The target is a DUF1737 domain-containing protein from Devosia, and the sequence shown may be only one domain of it. The binder is a nanobody. Structures and outcomes alike are computed here, and nothing is measured by experiment. Residues are numbered sequentially along each chain, not by an antibody scheme.

Target sequence: MLIYRFLTGEDDVSFCHKVTKALSEGWALHGSPSYAFDAATQKMKCGQAVTRMAKDQPYDPDKKLVDF
Starting binder sequence: EVQLQASGGGLVQAGGSLRLSCAASGRTSDLLYMAWFRQAPGKEREFVTAINGYTDSTSYTDSVKGRFTISRDNAKNTVYLEMNSLKPEDTAVYYCATVTLDGPDNPYPPGNFEYWGQGTQVTVSS

Predicted starting complex, target first:
């Protein structure tokens, strides 16, 4: 089964670490990154969709997506 | 798994100071935010402060700015909360919490934090 995550973070190196860790664990980039101004915080926010193939199993909404 | 141990609470007079500690153990190589929350009797748990483990950037709720300081010791995976000019309104159970690179990075809602310590009581008498 295909598992989806939308990784988000601030425009700093910690977002790069978040994405790189996911890639190192078998997640693949899906589509272009997102970059948007958050007026409430006055900061730029980053997003990146990633996907990973997991073994077929029942969908469990209480299970962390990294643990599928 | 990450385990968090909060300590350093106690009873102090108004205007006094305390230092809280939160030690992290277990899988600690990818902690993104470490944060302090507090819960006063009859109130919801609220955000106090957080530190970004990659940039050392800090954020504070308005009511503690200038009085509280968050810091950390990388070598021990420990964060501290220096609390100065304490007020009776600061009376609460203080909780430390963390989120990893696998989790959400918004530090404000408690639901975005993956691991929580047990609380430590801070009581400020007038």
């Amino acid at each position: 089964m295909l598992i989806y995550r939308f990784l988000t973070g601030e425009d700093d190196v910690s977002f790069c670490h978040k994405v790189t860790k996911a890639l190192s664990e078998g997640w693949a980039l899906h589509g272009s990154p997102s970059y948007a101004f958050d007026a409430a915080t006055q900061k730029m926010k980053c997003g990146q969709a990633v996907t990973r193939m997991a073994k077929d199993q029942p969908y469990d909404p209480d299970k962390k997506l990294v643990d599928f | 798994e990450v385990q968090l141990q909060a300590s350093g609470g106690g009873l102090v007079q108004a205007g006094g100071s305390l230092r809280l500690s939160c030690a992290a153990s277990g899988r600690t190589s990818d902690l993104l935010y470490m944060a302090w929350f507090r819960q006063a009797p009859g109130k919801e748990r609220e955000f106090v402060t957080a530190i970004n483990g990659y940039t050392d950037s800090t954020s504070y709720t308005d009511s503690v700015k200038g009085r509280f300081t968050i810091s950390r010791d990388n070598a021990k995976n420990t964060v501290y909360l220096e609390m100065n000019s304490l007020k009776p309104e600061d009376t609460a159970v203080y909780y430390c919490a963390t989120v990893t690179l696998d989790g959400p990075d918004n530090p404000y809602p408690p639901g975005n934090f993956e691991y929580w310590g047990q609380g430590t009581q801070v009581t400020v008498s007038s």

The site on the target combines helix residues V13, S14, H17, K18, K21, E25 and V66, strand residues R5, T8, G9, E10 and K45, and loop residues D12 and K64. It is rich in positive charge, with acidic spots at E10, D12 and E25. In the starting binder, CDR1 places D30 against target K21 in a salt bridge, while R27 sits near the same lysine with like charge. In CDR2, N52 hydrogen-bonds to S14, Y54 lies against S14 and H17, and T55 touches D12. In CDR3, L101 covers H17, K18 and K21. D102 pairs with K21, contacts V66 and hydrogen-bonds to R5 through its backbone, though it also sits near the like-charged E25. E114 forms a salt bridge with K64, to which Y115 hydrogen-bonds.

In trial 1, the thing to know about D30N/L32V/Y54T is that it is predicted to weaken the interaction with the target. The current lead stays. Before the edit, D30 pairs with target K21, L32 in CDR1 makes slight contact with S14 and K18, and Y54 covers S14 and H17. The model does not place the new side chains reliably, so their contacts are unknown. Asparagine lacks the charge that aspartate offers K21, and threonine lacks the ring of Y54. Either loss may contribute, but the trial does not separate them.

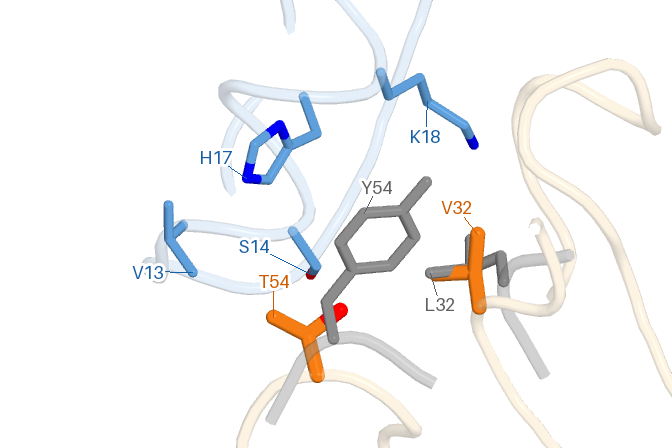
Close-up of D30N/L32V/Y54T showing L32V and Y54T near target V13, S14, H17 and K18, with old side chains gray, new ones orange and target residues blue. The close-ups each come from a single predicted structure, whose polar contacts are dashed; the text counts only contacts that most of the models share.

Following L32Y/N52R/D102E in trial 2, the binder is predicted to bind the target more weakly, and the lead is unchanged. The edits replace a light CDR1 contact, the N52 hydrogen bond to S14, and D102, which engages R5, K21 and V66. No dependable placement is available for the new residues. Glutamate keeps the negative charge of D102 but is longer, so a poorer fit is possible; N52R could equally be responsible.

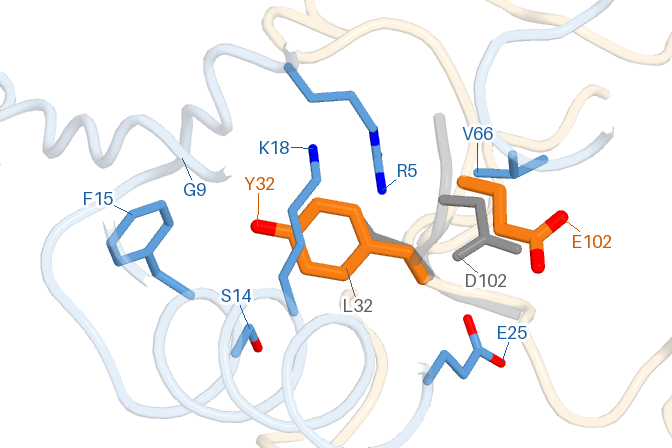
Close-up of L32Y/N52R/D102E showing L32Y and D102E near target R5, G9, S14, F15, K18, E25 and V66.

For variant Y33R in trial 3, predicted affinity for the target is similar to that of the current lead, which is kept. Y33, in CDR1, only grazes target E10, and R33 makes no steady contact at all. Elsewhere, D102 now lies against K21, the P104 backbone hydrogen-bonds to K18 and D105 reaches R5, while E114 loses its salt bridge with K64. These shifts may roughly cancel.

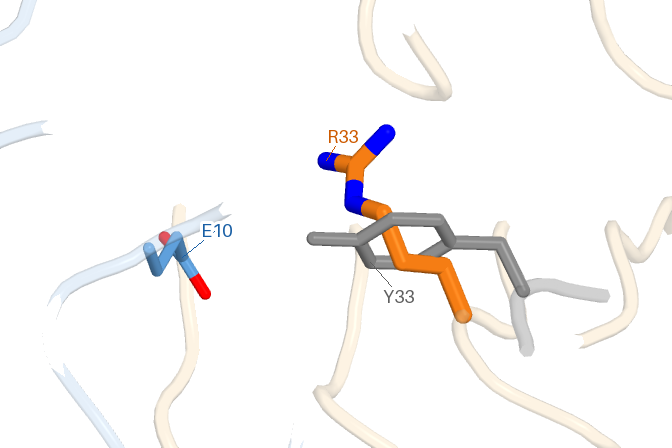
Close-up of Y33R near target E10.

Trial 4 tries D105S, and binding to the target rises, per model. The edit is carried forward. In CDR3, D105 makes only light contact with target T8, G9 and K18. S105 instead hydrogen-bonds through its side chain to the backbone of T8. A small hydroxyl group is well suited to such a bond, which is a likely source of the gain.

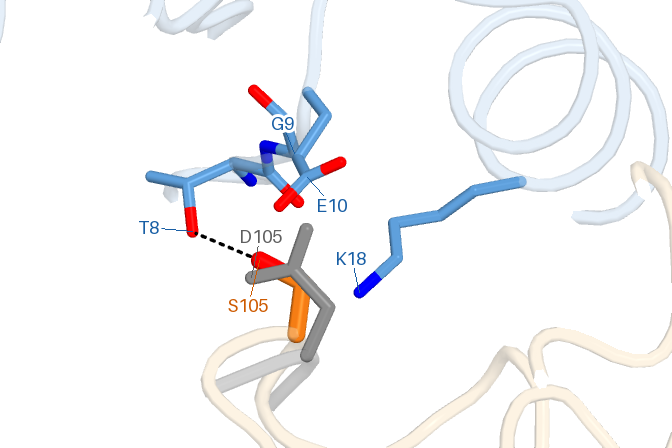
Close-up of D105S near target T8, G9, E10 and K18.

In trial 5, the thing to know about S105I is that it is predicted to weaken the interaction with the target by a large margin. S105 remains in the lead. Its hydrogen bond to the T8 backbone is the contact at stake, and the model offers no trustworthy position for I105. Isoleucine's side chain is purely hydrocarbon and cannot make that bond, which probably accounts for at least part of the drop.

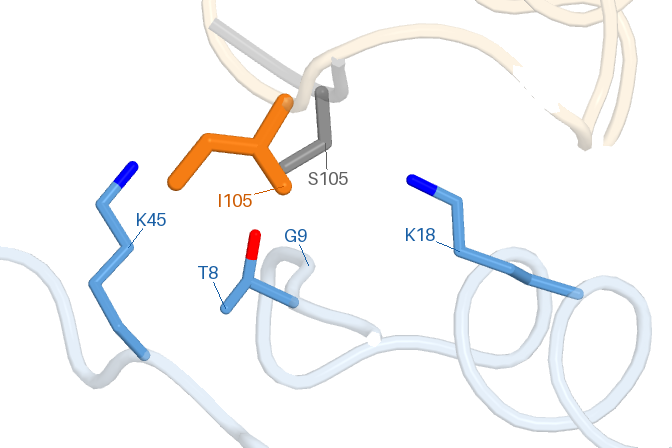
Close-up of S105I near target T8, G9, K18 and K45.

Following D30G/Y33W/D102G in trial 6, the binder is predicted to bind the target far more weakly, so the lead stands. D30 and D102 both form salt bridges with K21, and D102 also contacts R5 and V66; Y33 has little contact to lose. The new residues cannot be placed with certainty. Glycine has no side chain to carry charge, so removing two acids from a basic patch is a plausible cause, though neither glycine edit is tested alone.

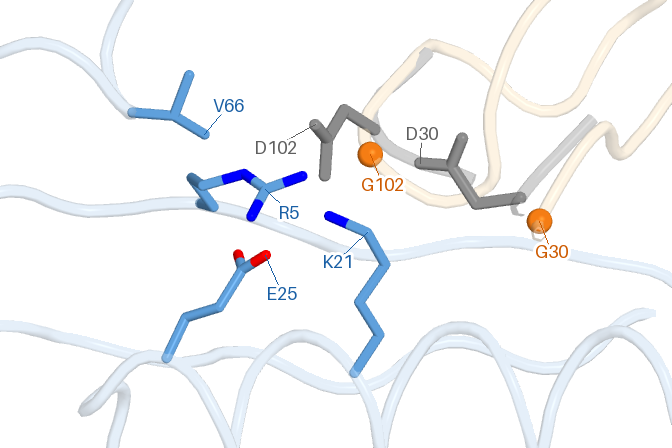
Close-up of D30G/Y33W/D102G showing D30G and D102G near target R5, K21, E25 and V66.

For variant L32Y in trial 7, predicted affinity for the target is about the same as the current lead's, and L32 is retained. L32 touches S14 and K18 only lightly, whereas Y32 lies more fully against both. The larger ring plausibly explains the added contact, but that contact brings no clear predicted gain. The result also makes L32Y a less likely culprit in trial 2.

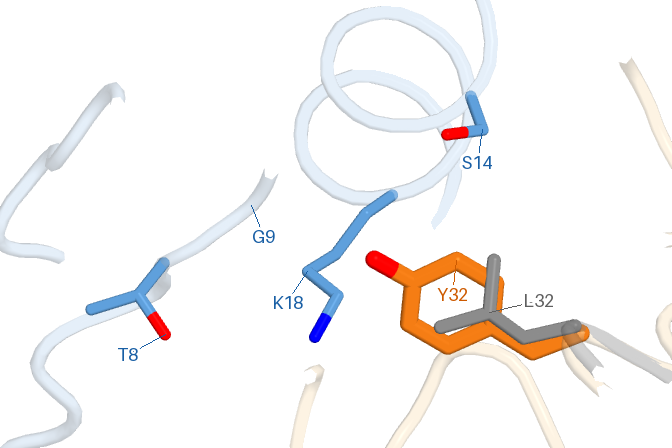
Close-up of L32Y near target T8, G9, S14 and K18.

Trial 8 tries Y54R, and binding to the target drops, per model. Y54 stays in the lead. Both the tyrosine and the arginine lie against target S14 and H17, so the listed contacts alone do not explain the loss. One possible reason is that arginine gives up the aromatic ring and brings positive charge to a site that already has plenty.

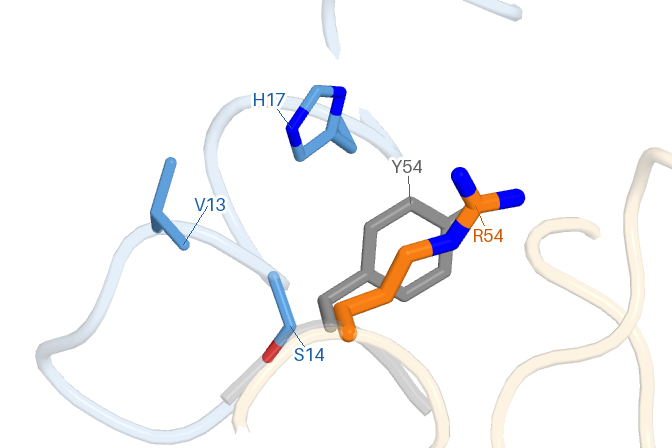
Close-up of Y54R near target V13, S14 and H17.

In trial 9, the thing to know about G103R is that it is predicted to weaken the interaction with the target. The lead keeps G103. This CDR3 residue hydrogen-bonds to target K18 through its backbone, and R103 preserves that bond. P104 gains backbone hydrogen bonds with T8 and K18, and N106 gains one to K18. Against this, three contacts disappear: N52 with S14, S105 with the T8 backbone and E114 with K64. The losses may outweigh the gains, and another positive charge beside a basic surface is unlikely to help.

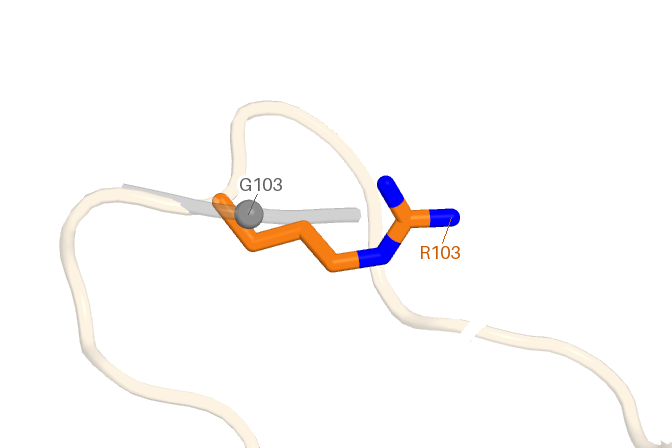
Close-up of G103R, with no target residue near enough to be drawn.

Following Y33R/T55G/L101Y in trial 10, the binder is predicted to bind the target far more weakly, and the lead does not change. T55 touches D12 and L101 covers H17, K18 and K21, while Y33 barely reaches E10. None of the replacements has a reliable modelled position. Since Y33R alone makes little difference in trial 3, suspicion falls on T55G, which removes a side chain, and on L101Y, which swaps a compact aliphatic one for a bulkier ring. The trial cannot divide the effect between them.

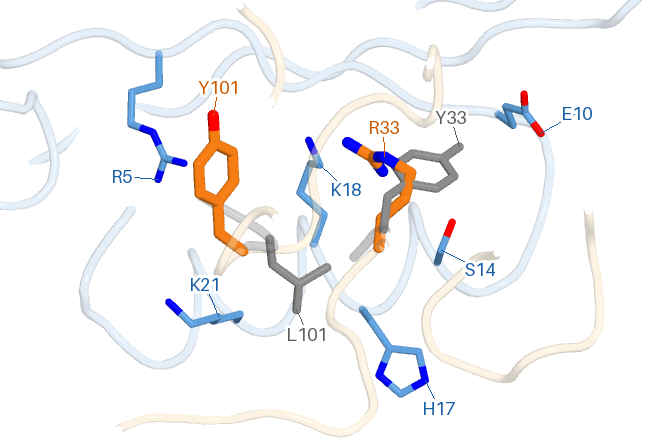
Close-up of Y33R/T55G/L101Y showing Y33R and L101Y near target R5, E10, S14, H17, K18 and K21, with the variant laid onto the earlier design's pose.

For variant L32Y/S57K/F113Y in trial 11, predicted affinity for the target is higher than the current lead's. All three edits are carried forward. Y32 now lies against K18. In CDR2, S57 has no steady contact, but K57 forms a salt bridge with D12. F113, in CDR3, has no steady contact before or after becoming tyrosine. The like-charge proximity of R27 to K21 disappears, as does the S105 bond to the T8 backbone, although S105 still hydrogen-bonds to T8. L32Y alone is about neutral in trial 7, so the new lysine opposite an acidic residue is a likely contributor, but it is not isolated.

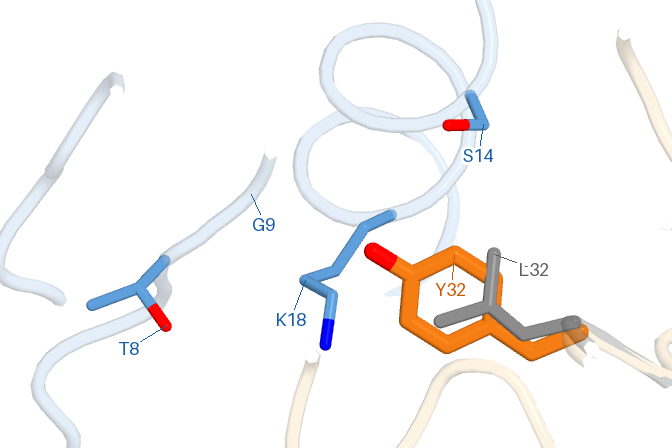
Close-up of L32Y/S57K/F113Y showing L32Y near target T8, G9, S14 and K18.

Trial 12 tries N52R/G103L/S105P, and binding to the target drops by a large margin, per model. The lead is retained. At risk are the N52 hydrogen bond to S14, the G103 backbone bond to K18 and the S105 bond to T8. The replacements' positions are too uncertain to interpret. Proline has no polar side-chain group to replace serine's hydroxyl, which may matter, but all three positions change at once.

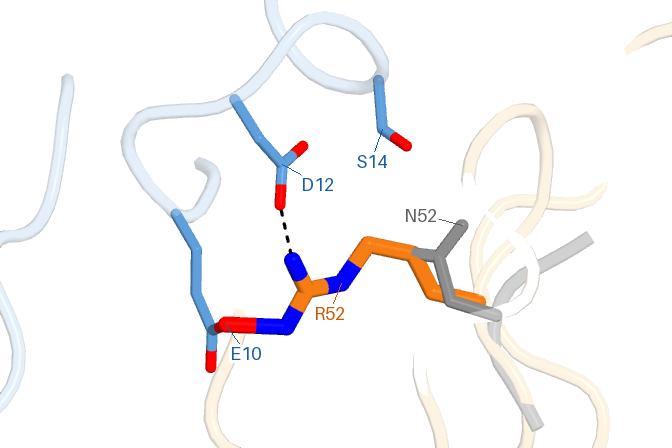
Close-up of N52R/G103L/S105P showing N52R near target E10, D12 and S14.

In trial 13, the thing to know about Y33F/S105D is that it is predicted to strengthen the interaction with the target. Both edits join the lead. Position 33 has no steady contact as either tyrosine or phenylalanine. D105, by contrast, lies against T8 and G9, hydrogen-bonds through its side chain to the G9 backbone and forms a salt bridge with K45. L101 loses a backbone hydrogen bond to K18. The negative charge facing K45 plausibly drives the gain, though Y33F is not ruled out. Aspartate thus returns to position 105 with richer contacts than it has in the starting binder; the contacts do not show why.

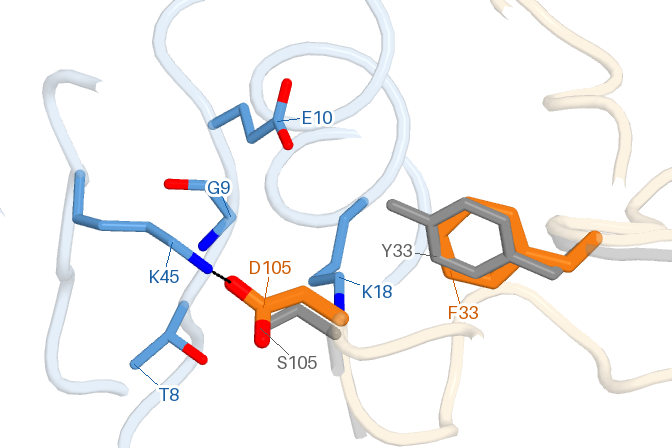
Close-up of Y33F/S105D near target T8, G9, E10, K18 and K45.

Following Y54A/L101I in trial 14, the binder is predicted to bind the target far more weakly, and the lead holds. Y54 covers S14 and H17, and L101 covers H17, K18 and K21. The model leaves both new side chains poorly defined. Alanine is much smaller than tyrosine and probably leaves some of that surface uncovered. Isoleucine is as greasy as leucine but differently branched, and its share of the loss is unknown.

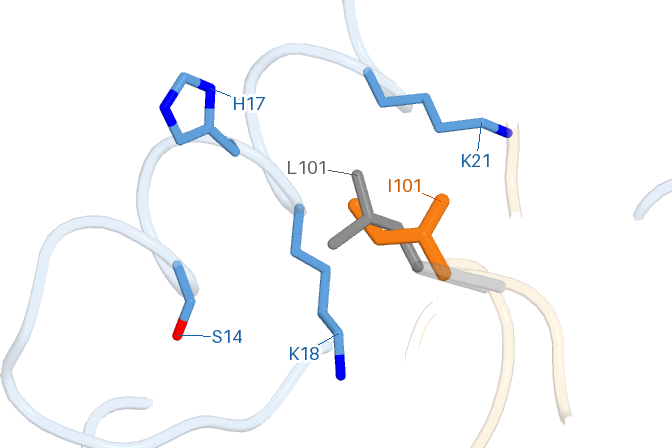
Close-up of Y54A/L101I showing L101I near target S14, H17, K18 and K21.

For variant Y32I/K57Q/D105A in trial 15, predicted affinity for the target is far lower than the current lead's, which remains in place. I32 shifts contact from K18 to S14. K57 has a salt bridge with E10 in the current lead, whereas Q57 only skims E10, D12 and K43. A105 keeps faint contact with T8, G9 and K18, losing both the bond to the G9 backbone and the salt bridge with K45. L101 regains its backbone bond to K18. The disappearance of two charged pairs is a reasonable explanation, but the edits are not separated.

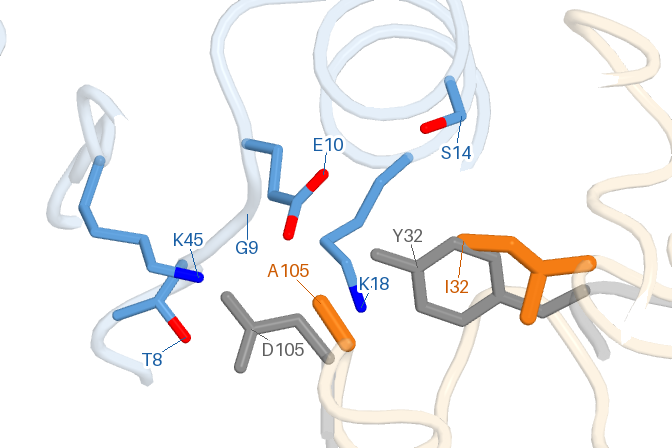
Close-up of Y32I/K57Q/D105A showing Y32I and D105A near target T8, G9, E10, S14, K18 and K45.

Trial 16 tries N52D/K57R/L101Y, and binding to the target drops by a large margin, per model. No edit is kept. N52 gives up its hydrogen bond to S14, K57 its salt bridge with E10 and L101 its cover over H17, K18 and K21, with no firm modelled contacts to replace them. Arginine keeps the positive charge of K57, so the loss of leucine at position 101 is a stronger suspect, though not a proven one here.

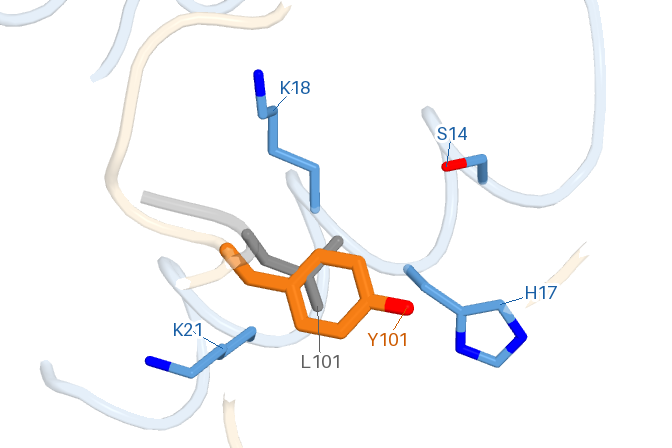
Close-up of N52D/K57R/L101Y showing L101Y near target S14, H17, K18 and K21.

In trial 17, the thing to know about L101Y is that it is predicted to weaken the interaction with the target by a large margin. L101 stays. With no other edit present, this drop belongs to the leucine-to-tyrosine change itself. L101 sits against H17, K18 and K21, and Y101 has no well-defined position. The bulkier, more polar side chain probably does not fit where leucine does. The edit may therefore also account for much of the loss in trials 10 and 16.

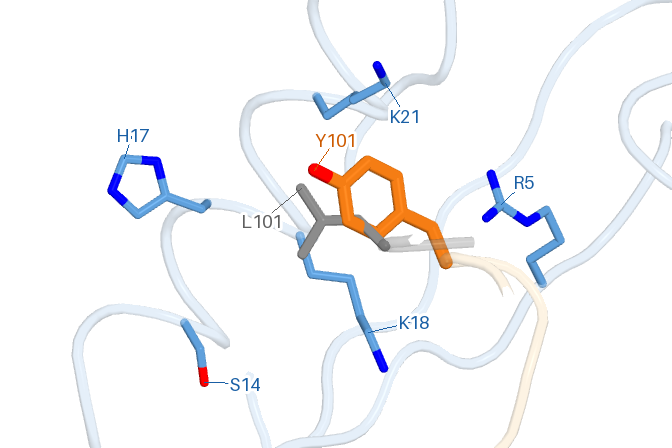
Close-up of L101Y near target R5, S14, H17, K18 and K21.

Following D30Y/N52R/K57R in trial 18, the binder is predicted to bind the target far more weakly, and the lead is unchanged. Y30 still touches K21 but loses the salt bridge. R52 reaches E10 and S14 and pairs with E10 and D12, yet sits near the like-charged K45. R57 pairs with E10 and D12 too. D105 loses its bond to the G9 backbone. The lost D30 charge may hurt, but the contacts do not fully explain so large a drop when new salt bridges form.

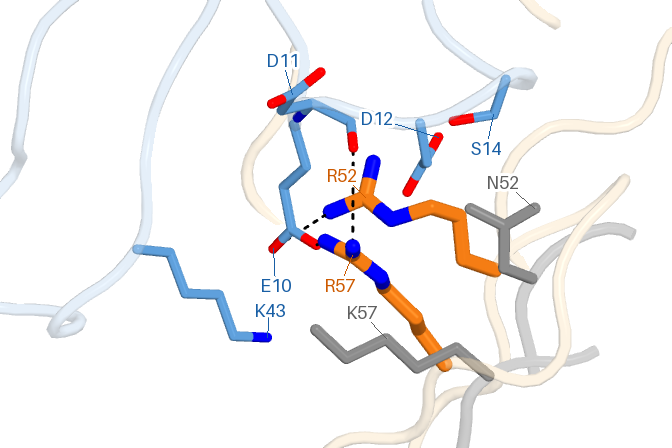
Close-up of D30Y/N52R/K57R showing N52R and K57R near target E10, D11, D12, S14 and K43.

The best design overall is the lead set in trial 13. It differs from the starting binder by L32Y/Y33F/S57K/F113Y, since position 105 returns to aspartate, and its predicted affinity is far higher than the starting binder's. Its modelled interface carries moderate confidence.

Final binder sequence: EVQLQASGGGLVQAGGSLRLSCAASGRTSDLYFMAWFRQAPGKEREFVTAINGYTDKTSYTDSVKGRFTISRDNAKNTVYLEMNSLKPEDTAVYYCATVTLDGPDNPYPPGNYEYWGQGTQVTVSS

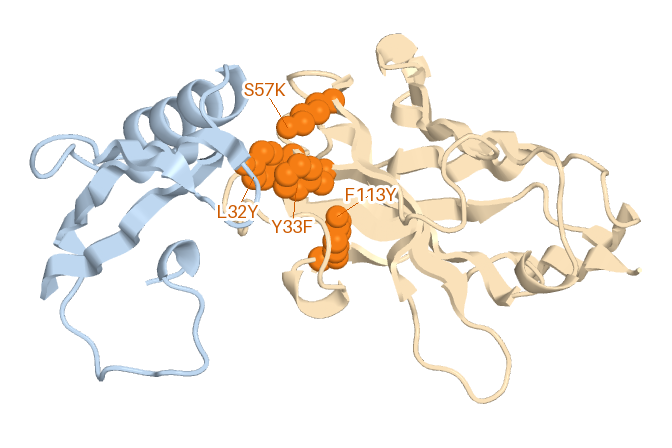
The whole final complex, with the target pale blue, the binder pale orange and the side chains that differ from the starting binder shown as orange spheres.

Taken together, the predictions favor a binder that covers the helix with a few well-fitted side chains and sets acids against the target's basic residues. Position 101 calls for leucine over H17, K18 and K21: tyrosine alone is strongly disfavored, and isoleucine appears only in a losing pair. Position 54 favors tyrosine against S14 and H17; arginine alone is worse, and threonine and alanine occur only in losing combinations. Acids at 30 and 102 suit K21, with D102 also pairing with R5 in the final model. Every replacement tried at either position loses, but always alongside other edits.

Position 105 needs a small polar or acidic side chain near T8, G9 and K45. Serine improves on aspartate in the starting binder, aspartate does well in the later one, and isoleucine is strongly disfavored. Lysine at 57 suits the acidic E10 and D12, though its benefit is never isolated. Asparagine at 52 and threonine at 55 are best left alone on present evidence, which comes only from combined edits. Glycine at 103 is preferred to arginine. Positions 32 and 33 are more forgiving, as L32Y and Y33R each change little alone. The main things to avoid are bulk at 101, a greasy side chain at 105, and extra positive charge at 54 or 103. The E114 pairing with K64 is never tested by an edit, so its importance remains open.